Substitutions in a minibinder against a ComFB family protein

The target is a late competence development ComFB family protein from a Bacillota bacterium.

Target sequence: MAAAELNFEVHNYMEDIVFDLIQQKQQSDPDFDFCPRCVLDIGALVLNIIKPQYIKVATKFADLDHAAANELEQLVDQAAEKVRANPYHGLNGESFELVNLSETMVQRVLADVLEEQGEKFQINDDLIPVAAALVLNQTKPRYAVTVRGRAYQRTAELDHQFAPGMMAAVYNVLNQMKELK

Starting binder: SSEEELEEEIDELDYKIANSTRNLKIAENLLEKMKKDGDENTKLGKLAKEMIKEVKEFIKRLKKEREEAVKRLQ

Folding the sequences together gives this model.
Amino acid sequence: MAAAELNFEVHNYMEDIVFDLIQQKQQSDPDFDFCPRCVLDIGALVLNIIKPQYIKVATKFADLDHAAANELEQLVDQAAEKVRANPYHGLNGESFELVNLSETMVQRVLADVLEEQGEKFQINDDLIPVAAALVLNQTKPRYAVTVRGRAYQRTAELDHQFAPGMMAAVYNVLNQMKELK
Amino acid sequence: SSEEELEEEIDELDYKIANSTRNLKIAENLLEKMKKDGDENTKLGKLAKEMIKEVKEFIKRLKKEREEAVKRLQ
Repeated sequence: MAAAELNFEVHNYMEDIVFDLIQQKQQSDPDFDFCPRCVLDIGALVLNIIKPQYIKVATKFADLDHAAANELEQLVDQAAEKVRANPYHGLNGESFELVNLSETMVQRVLADVLEEQGEKFQINDDLIPVAAALVLNQTKPRYAVTVRGRAYQRTAELDHQFAPGMMAAVYNVLNQMKELK
Repeated sequence: SSEEELEEEIDELDYKIANSTRNLKIAENLLEKMKKDGDENTKLGKLAKEMIKEVKEFIKRLKKEREEAVKRLQ
């Protein structure tokens, strides 16, 4: 077991659901024809306005109830309209990735607090990924499609528009979890 | 028109002020909770103090910009 040497591994399962839906639409709707970069842009737009799900409950579009599925499909269609109006296809050789910038920040703040106050909170190392997931479920997502190394520079800083909520979530989650010894 | 552009600017400033005011309250509430818990001087407590200062300064700038836009609208 190498859990002590692994970084915090977190995953927003809405990514799986959103891209499952996008893939289905690409296969069934000839007018839903977007390049790989535009697909990431559509995903980012949607993921930034829906509630994240860092706890594994549903992983496919088909797992959603009827109302949630209809709402998500409307959001994807609206995002696709925005991307079609202002597409960016990228240059040959560019590598793009979809990143929730809140993940890096939550992991950094959580690590700092536990390093300083680990004895106060006494969280089992095996539960640290759970703490991160719970914080991220309460943190506003900040998805961006980035070219390696460029956009990351600006968004790695704490932003007063996003940081207070994330900081409060970290402190609250850690206080709640110290009772799970 | 120029008046419509100023009205849109004021609306955007009002949105930003409201959002920043909410964020200020969140940071202030966090710091007060940390003070009660004895955590005021931890890294997170100091960061909360810094965020309160930065958000207050930002709100002050936005309110000044709004005041100037309102004067220009008249």

All structures and binding effects here are computed predictions; none was measured in a laboratory.

Round 1. Binder L44, in helix 2, packs against target V113, M167 and Y171. Does L44W raise binding over the parent, the best design so far?

Result: It doesn't; predicted binding falls sharply, and no reliable complex emerges. Tryptophan's double ring is probably too bulky for this hydrophobic site. The starting binder remains the parent.

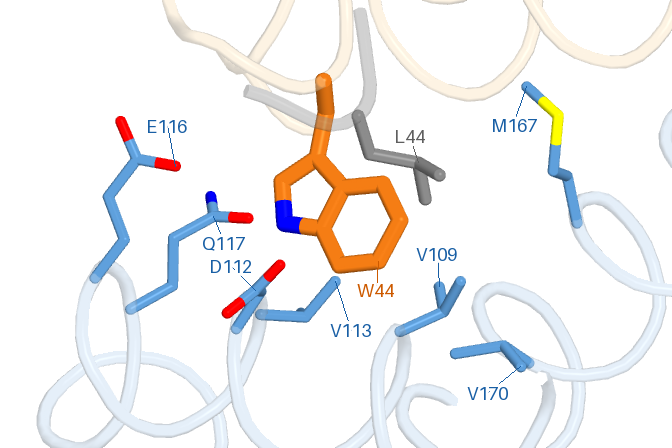
L44W laid onto the parent's pose near target V113, M167 and Y171, with the old side chain gray, the new one orange and target residues blue. Here and below, any dashes link polar atoms that lie close in one sampled model; the description keeps to bonds found in a majority of the models.

Round 2. Binder L47, in helix 2, rests on target L158 and M167. Claim: L47A makes a better binder. Agree or disagree?

Result: Agree; it is predicted to bind better and becomes the parent. Alanine only grazes M167, while binder N19 gains a hydrogen bond to target Q161 and binder N23 stops packing on that residue. The smaller side chain may let the helices settle differently.

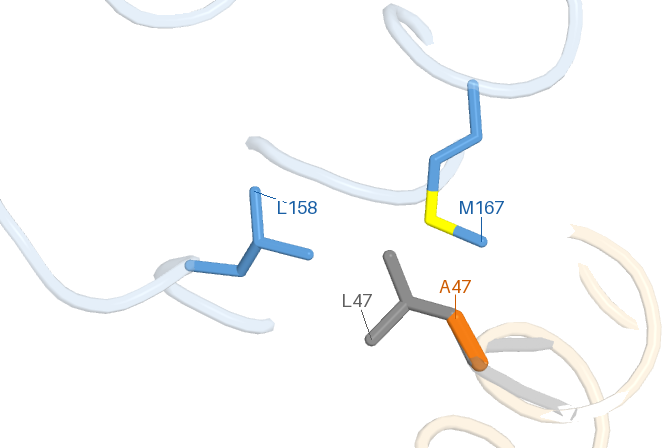
L47A beside target L158 and M167.

Round 3. Binder M34, in helix 1, lies against target Y171. Would M34V hurt binding?

Result: Yes, it is predicted to hurt badly, leaving no dependable pose. Valine may be too short to reach the ring, and its branching suits helices less well. The parent stays.

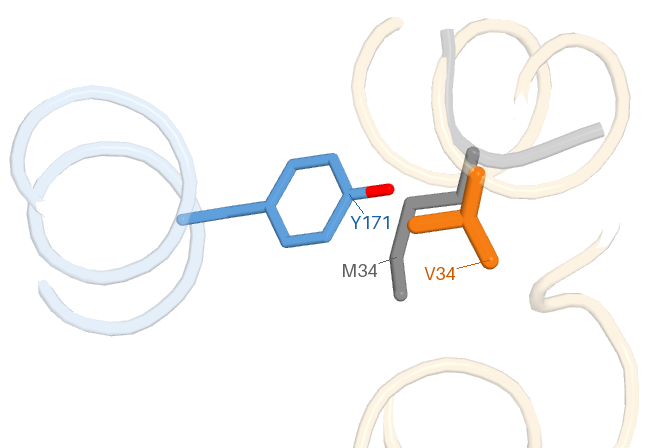
M34V beside target Y171.

Round 4. Binder L30, in helix 1, packs against target M167, A168 and Y171, and binder F58 started out against target H160. Does L30V/F58W raise binding?

Result: It doesn't; expected binding drops steeply, with no convincing placement, and the pair is discarded. Valine may underfill its site or tryptophan may crowd its own, but their effects cannot be separated.

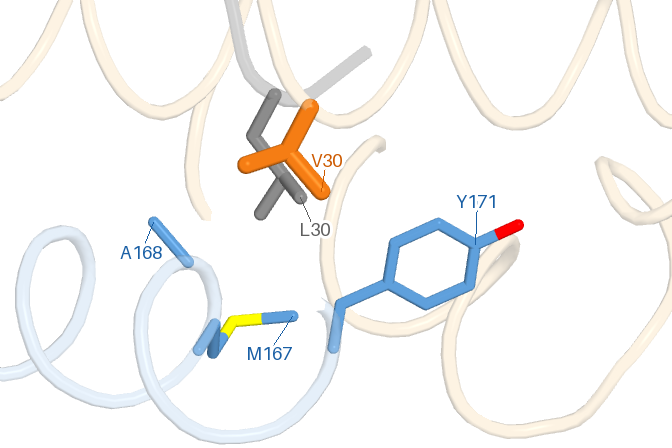
L30V with target M167, A168 and Y171.

Round 5. In helix 1, binder I26 packs on target P164, which binder A27 just brushes. Claim: I26E/A27V improves on the parent. Agree or disagree?

Result: Disagree; it is modelled as far worse, without a trustworthy pose, and is dropped. A charge beside the nonpolar proline ring, added bulk at position 27, or both could be responsible.

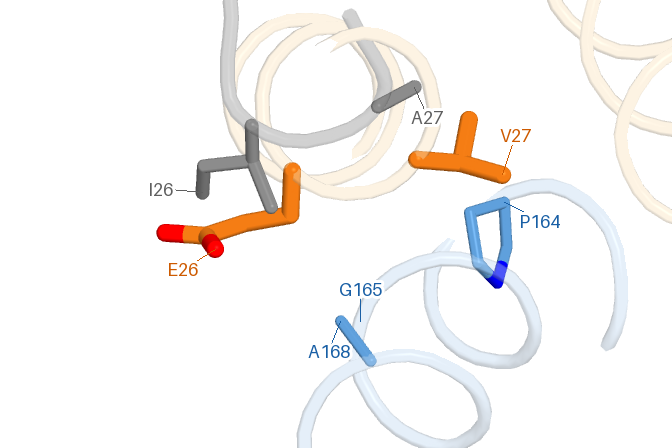
I26E/A27V near target P164, G165 and A168.

Round 6. In the binder's loop, D39 hydrogen-bonds to target Q117 and Y171, packs on Y171 and forms a salt bridge with K120. Binder T42 touches target E116 and Q117. Would D39W/T42L hurt binding?

Result: Yes, severely in the prediction, and no stable placement is found. Hydrophobic side chains probably suit this polar patch poorly, and tryptophan cannot form the salt bridge. Neither substitution is kept.

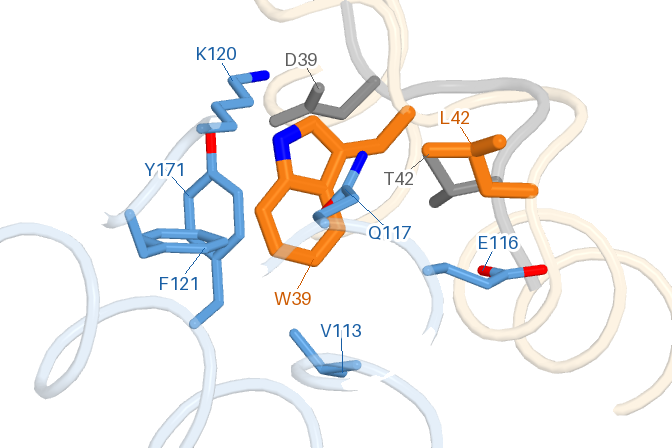
D39W/T42L near target E116, Q117, K120 and Y171.

Round 7. Binder L30 sits against target M167, A168 and Y171. Does L30N alone raise binding?

Result: It doesn't; computed binding is far lower, with no credible complex. Asparagine is close to leucine in size but polar, which suggests that this site needs a hydrophobic side chain. L30 stays.

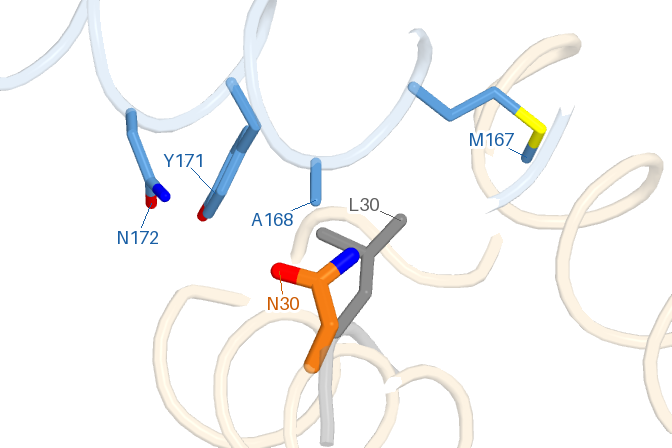
L30N laid onto the parent's pose by target M167, A168 and Y171.

Round 8. In helix 2, binder M51 packs against target H160 and P164, while binder K71 has no lasting target contact. Claim: M51E/K71R binds better than the parent. Agree or disagree?

Result: Agree; predicted binding improves, and both substitutions carry forward. E51 keeps the packing, reaches target M167 and hydrogen-bonds to H160, while R71 stays out of the interface. Glutamate's carbon stem and polar tip make it the likelier contributor, though it is not tested alone.

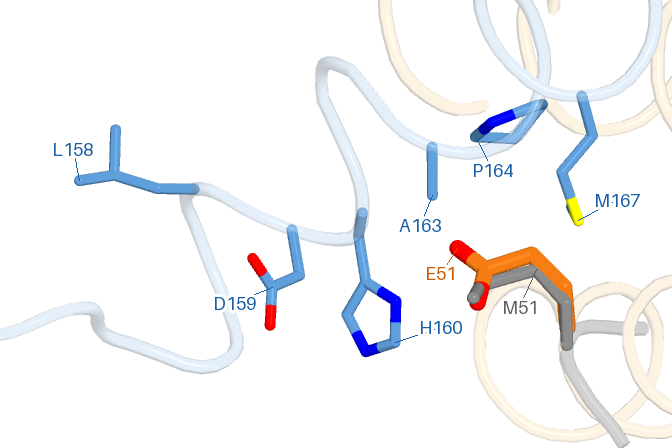
M51E with target H160, P164 and M167.

Round 9. Binder K16, in helix 1, makes no steady target contact, while binder D39 engages target Q117, K120 and Y171. Would K16L/D39E hurt binding?

Result: Yes, it is expected to hurt, so the parent stands. L16 makes no lasting contact either. E39 keeps the hydrogen bonds and salt bridge, and binder K43 gains a salt bridge to target E115, but binder residues 37 and 39 both stop packing on Y171. The longer acid may shift the loop, although K16L could also contribute.

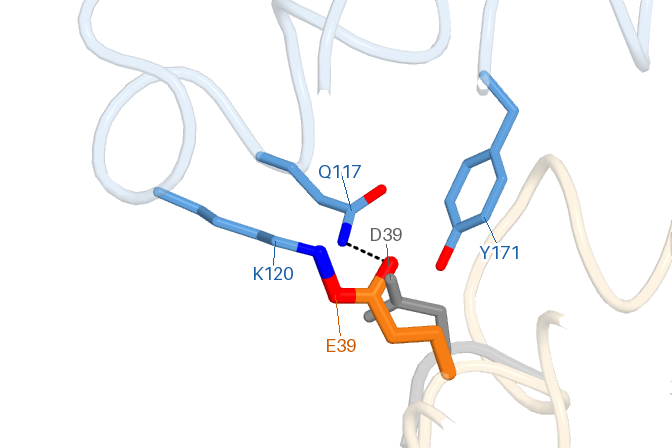
D39E with target Q117, K120 and Y171.

Round 10. Binder D37, late in helix 1, both hydrogen-bonds to target Y171 and packs against it. Does D37T raise binding?

Result: It doesn't; predicted binding is much lower, and D37 stays. Threonine keeps the hydrogen bond but loses the packing, and binder E51 loses touch with target M167. The bond alone seems insufficient, perhaps because the branched side chain fits poorly here.

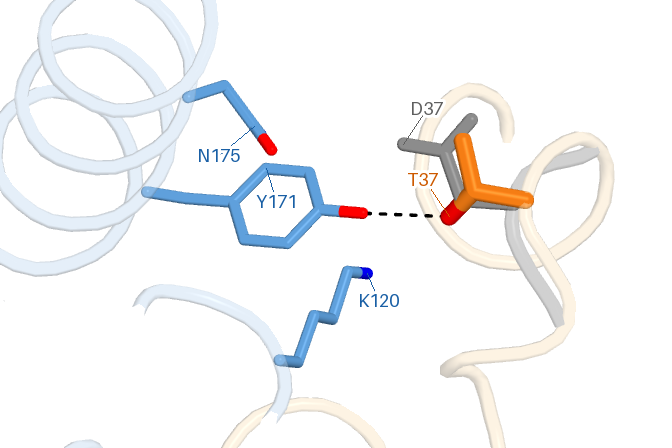
D37T near target K120, Y171 and N175.

Round 11. Binder R22, in helix 1, has no steady target contact. Binder E51 hydrogen-bonds to target H160 and packs on H160, P164 and M167. Claim: R22Y/E51R is the better binder. Agree or disagree?

Result: Disagree; it is computed to bind far worse and is set aside. Y22 finds no lasting partner. R51 keeps the hydrogen bond but packs only on P164, while binder K43 gains a salt bridge to target E115. Poorer packing or the reversed charge may explain the drop, though R22Y cannot be excluded.

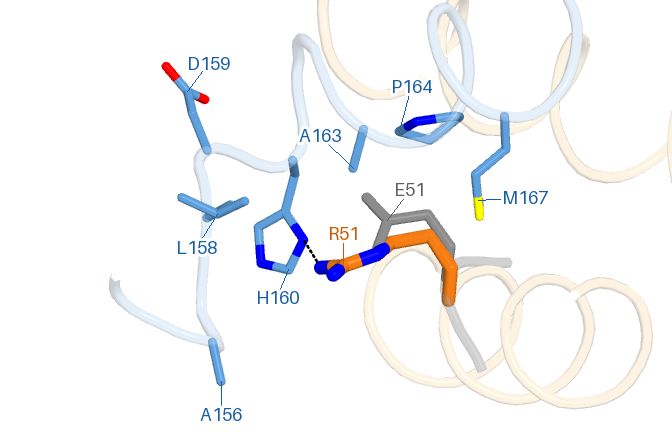
E51R with target H160, P164 and M167.

Round 12. Binder L30 contacts target M167, A168 and Y171, and binder D37 also holds Y171. Would L30K/D37K hurt binding?

Result: Yes, the predicted loss is large, with no reliable pose. Lysine at 30 would put a charge on a hydrophobic patch, and lysine at 37 might repel target K120. Either could be to blame, and neither is kept.

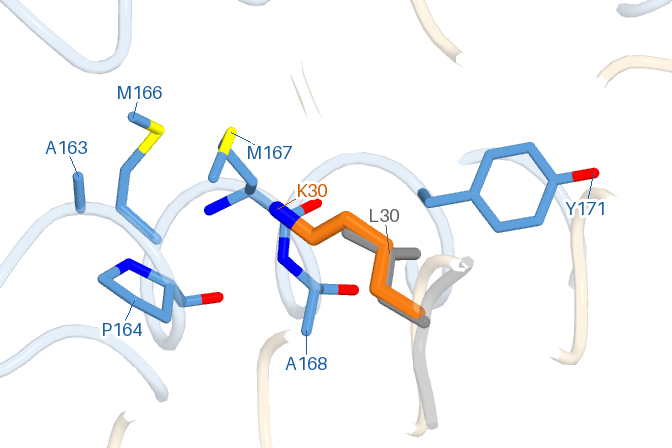
L30K laid onto the parent's pose by target M167, A168 and Y171.

Round 13. Binder I26 rests on target P164, and binder L44 on target V113, M167 and Y171. Does I26L/L44I raise binding?

Result: It doesn't; modelled binding falls sharply and no convincing complex forms. Both substitutions preserve size and hydrophobicity while moving a branch point, so shape probably matters at one or both positions. The parent is unchanged.

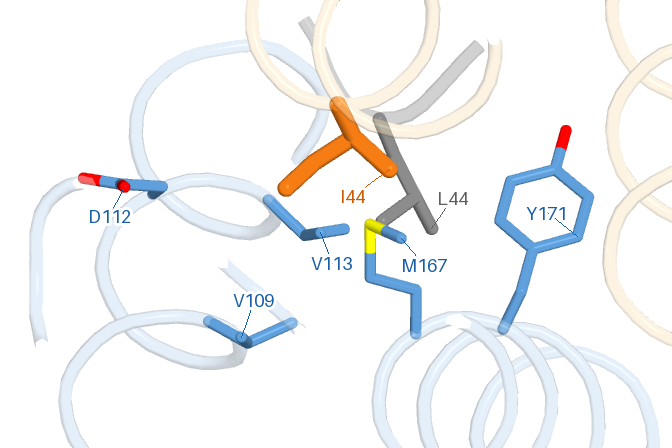
L44I near target V113, M167 and Y171.

Round 14. Binder D37 meets target Y171 through packing and a hydrogen bond. Claim: D37L binds better than the parent. Agree or disagree?

Result: Disagree; it is predicted to bind worse, though the loss is smaller than with D37T. Leucine keeps the packing but cannot hydrogen-bond. Aspartate, which stays, seems to be favored because it does both.

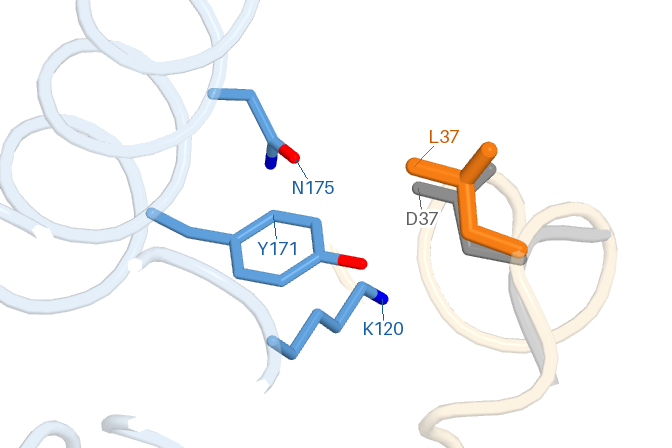
D37L near target K120, Y171 and N175.

Round 15. In helix 1, binder N23 hydrogen-bonds to the target backbone at H160 and Q161, and both N23 and A27 pack on target P164. Would N23W/A27L hurt binding?

Result: Yes, it is expected to hurt greatly, and no dependable pose appears. The larger side chains may crowd P164 and disrupt the backbone bonds, though their shares are unknown. The pair is dropped.

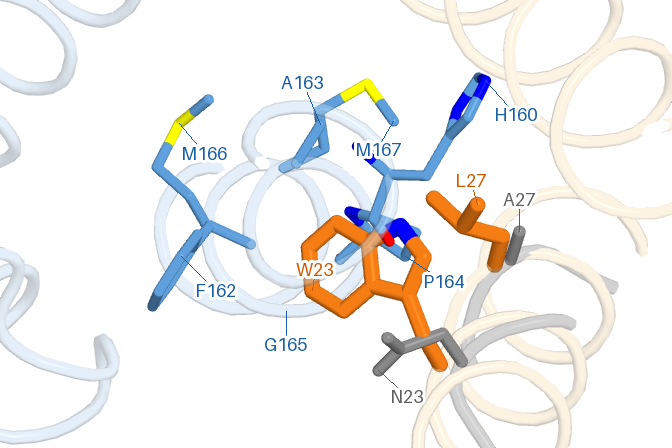
N23W/A27L laid onto the parent's pose near target H160 and P164.

Round 16. In helix 2, binder K43 packs on target E116 and hydrogen-bonds to it through its own backbone. Binder L44 touches target V113, M167 and Y171. Does K43R/L44F raise binding?

Result: It does; predicted binding rises, and both substitutions are kept. R43 retains the E116 contacts, adds salt bridges to target D112 and E115, and hydrogen-bonds to the D112 backbone. F44 extends leucine's packing to target V109 and V170, while binder T42 loses contact with E116. Arginine plausibly suits the acidic cluster, and phenylalanine may fill a site too tight for tryptophan, but neither is tested alone.

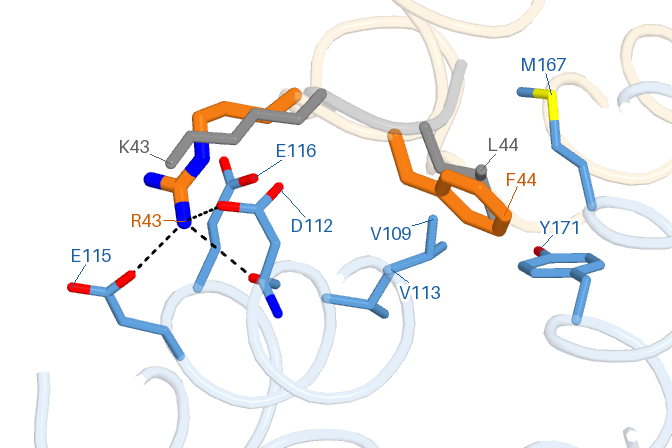
K43R/L44F with target V109, D112, V113, E115, E116, M167 and Y171.

The best design carries K43R/L44F/L47A/M51E/K71R. It is predicted to bind far better than the starting binder, with a confidently modelled interface.

Final binder: SSEEELEEEIDELDYKIANSTRNLKIAENLLEKMKKDGDENTRFGKAAKEEIKEVKEFIKRLKKEREEAVRRLQ

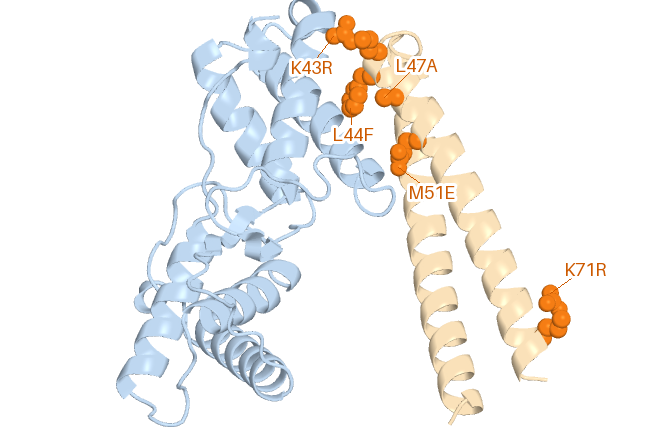
The final complex, with the target pale blue, the binder pale orange and side chains that differ from the start as orange spheres.

The predictions favor well-fitted hydrophobic side chains over the target surface around V113, M167 and Y171: leucine at binder position 30, methionine at 34 and, together with R43, phenylalanine at 44. Alanine is preferred to leucine at 47. Around target P164, the best design retains I26, A27 and N23, which also bonds to the Q161 backbone.

At the edges, the predictions favor polar side chains that also pack. Binder D37 and D39 hold target Y171, with D39 also reaching Q117 and K120. Binder R43 meets the target's acidic D112, E115 and E116, and binder E51 pairs with target H160.

The clearest things to avoid, by these predictions, are tryptophan at binder position 44, asparagine at 30, valine at 34, and threonine or leucine at 37. Paired substitutions also caution against bulk or charge near target P164, a hydrophobic binder loop, and arginine at binder position 51.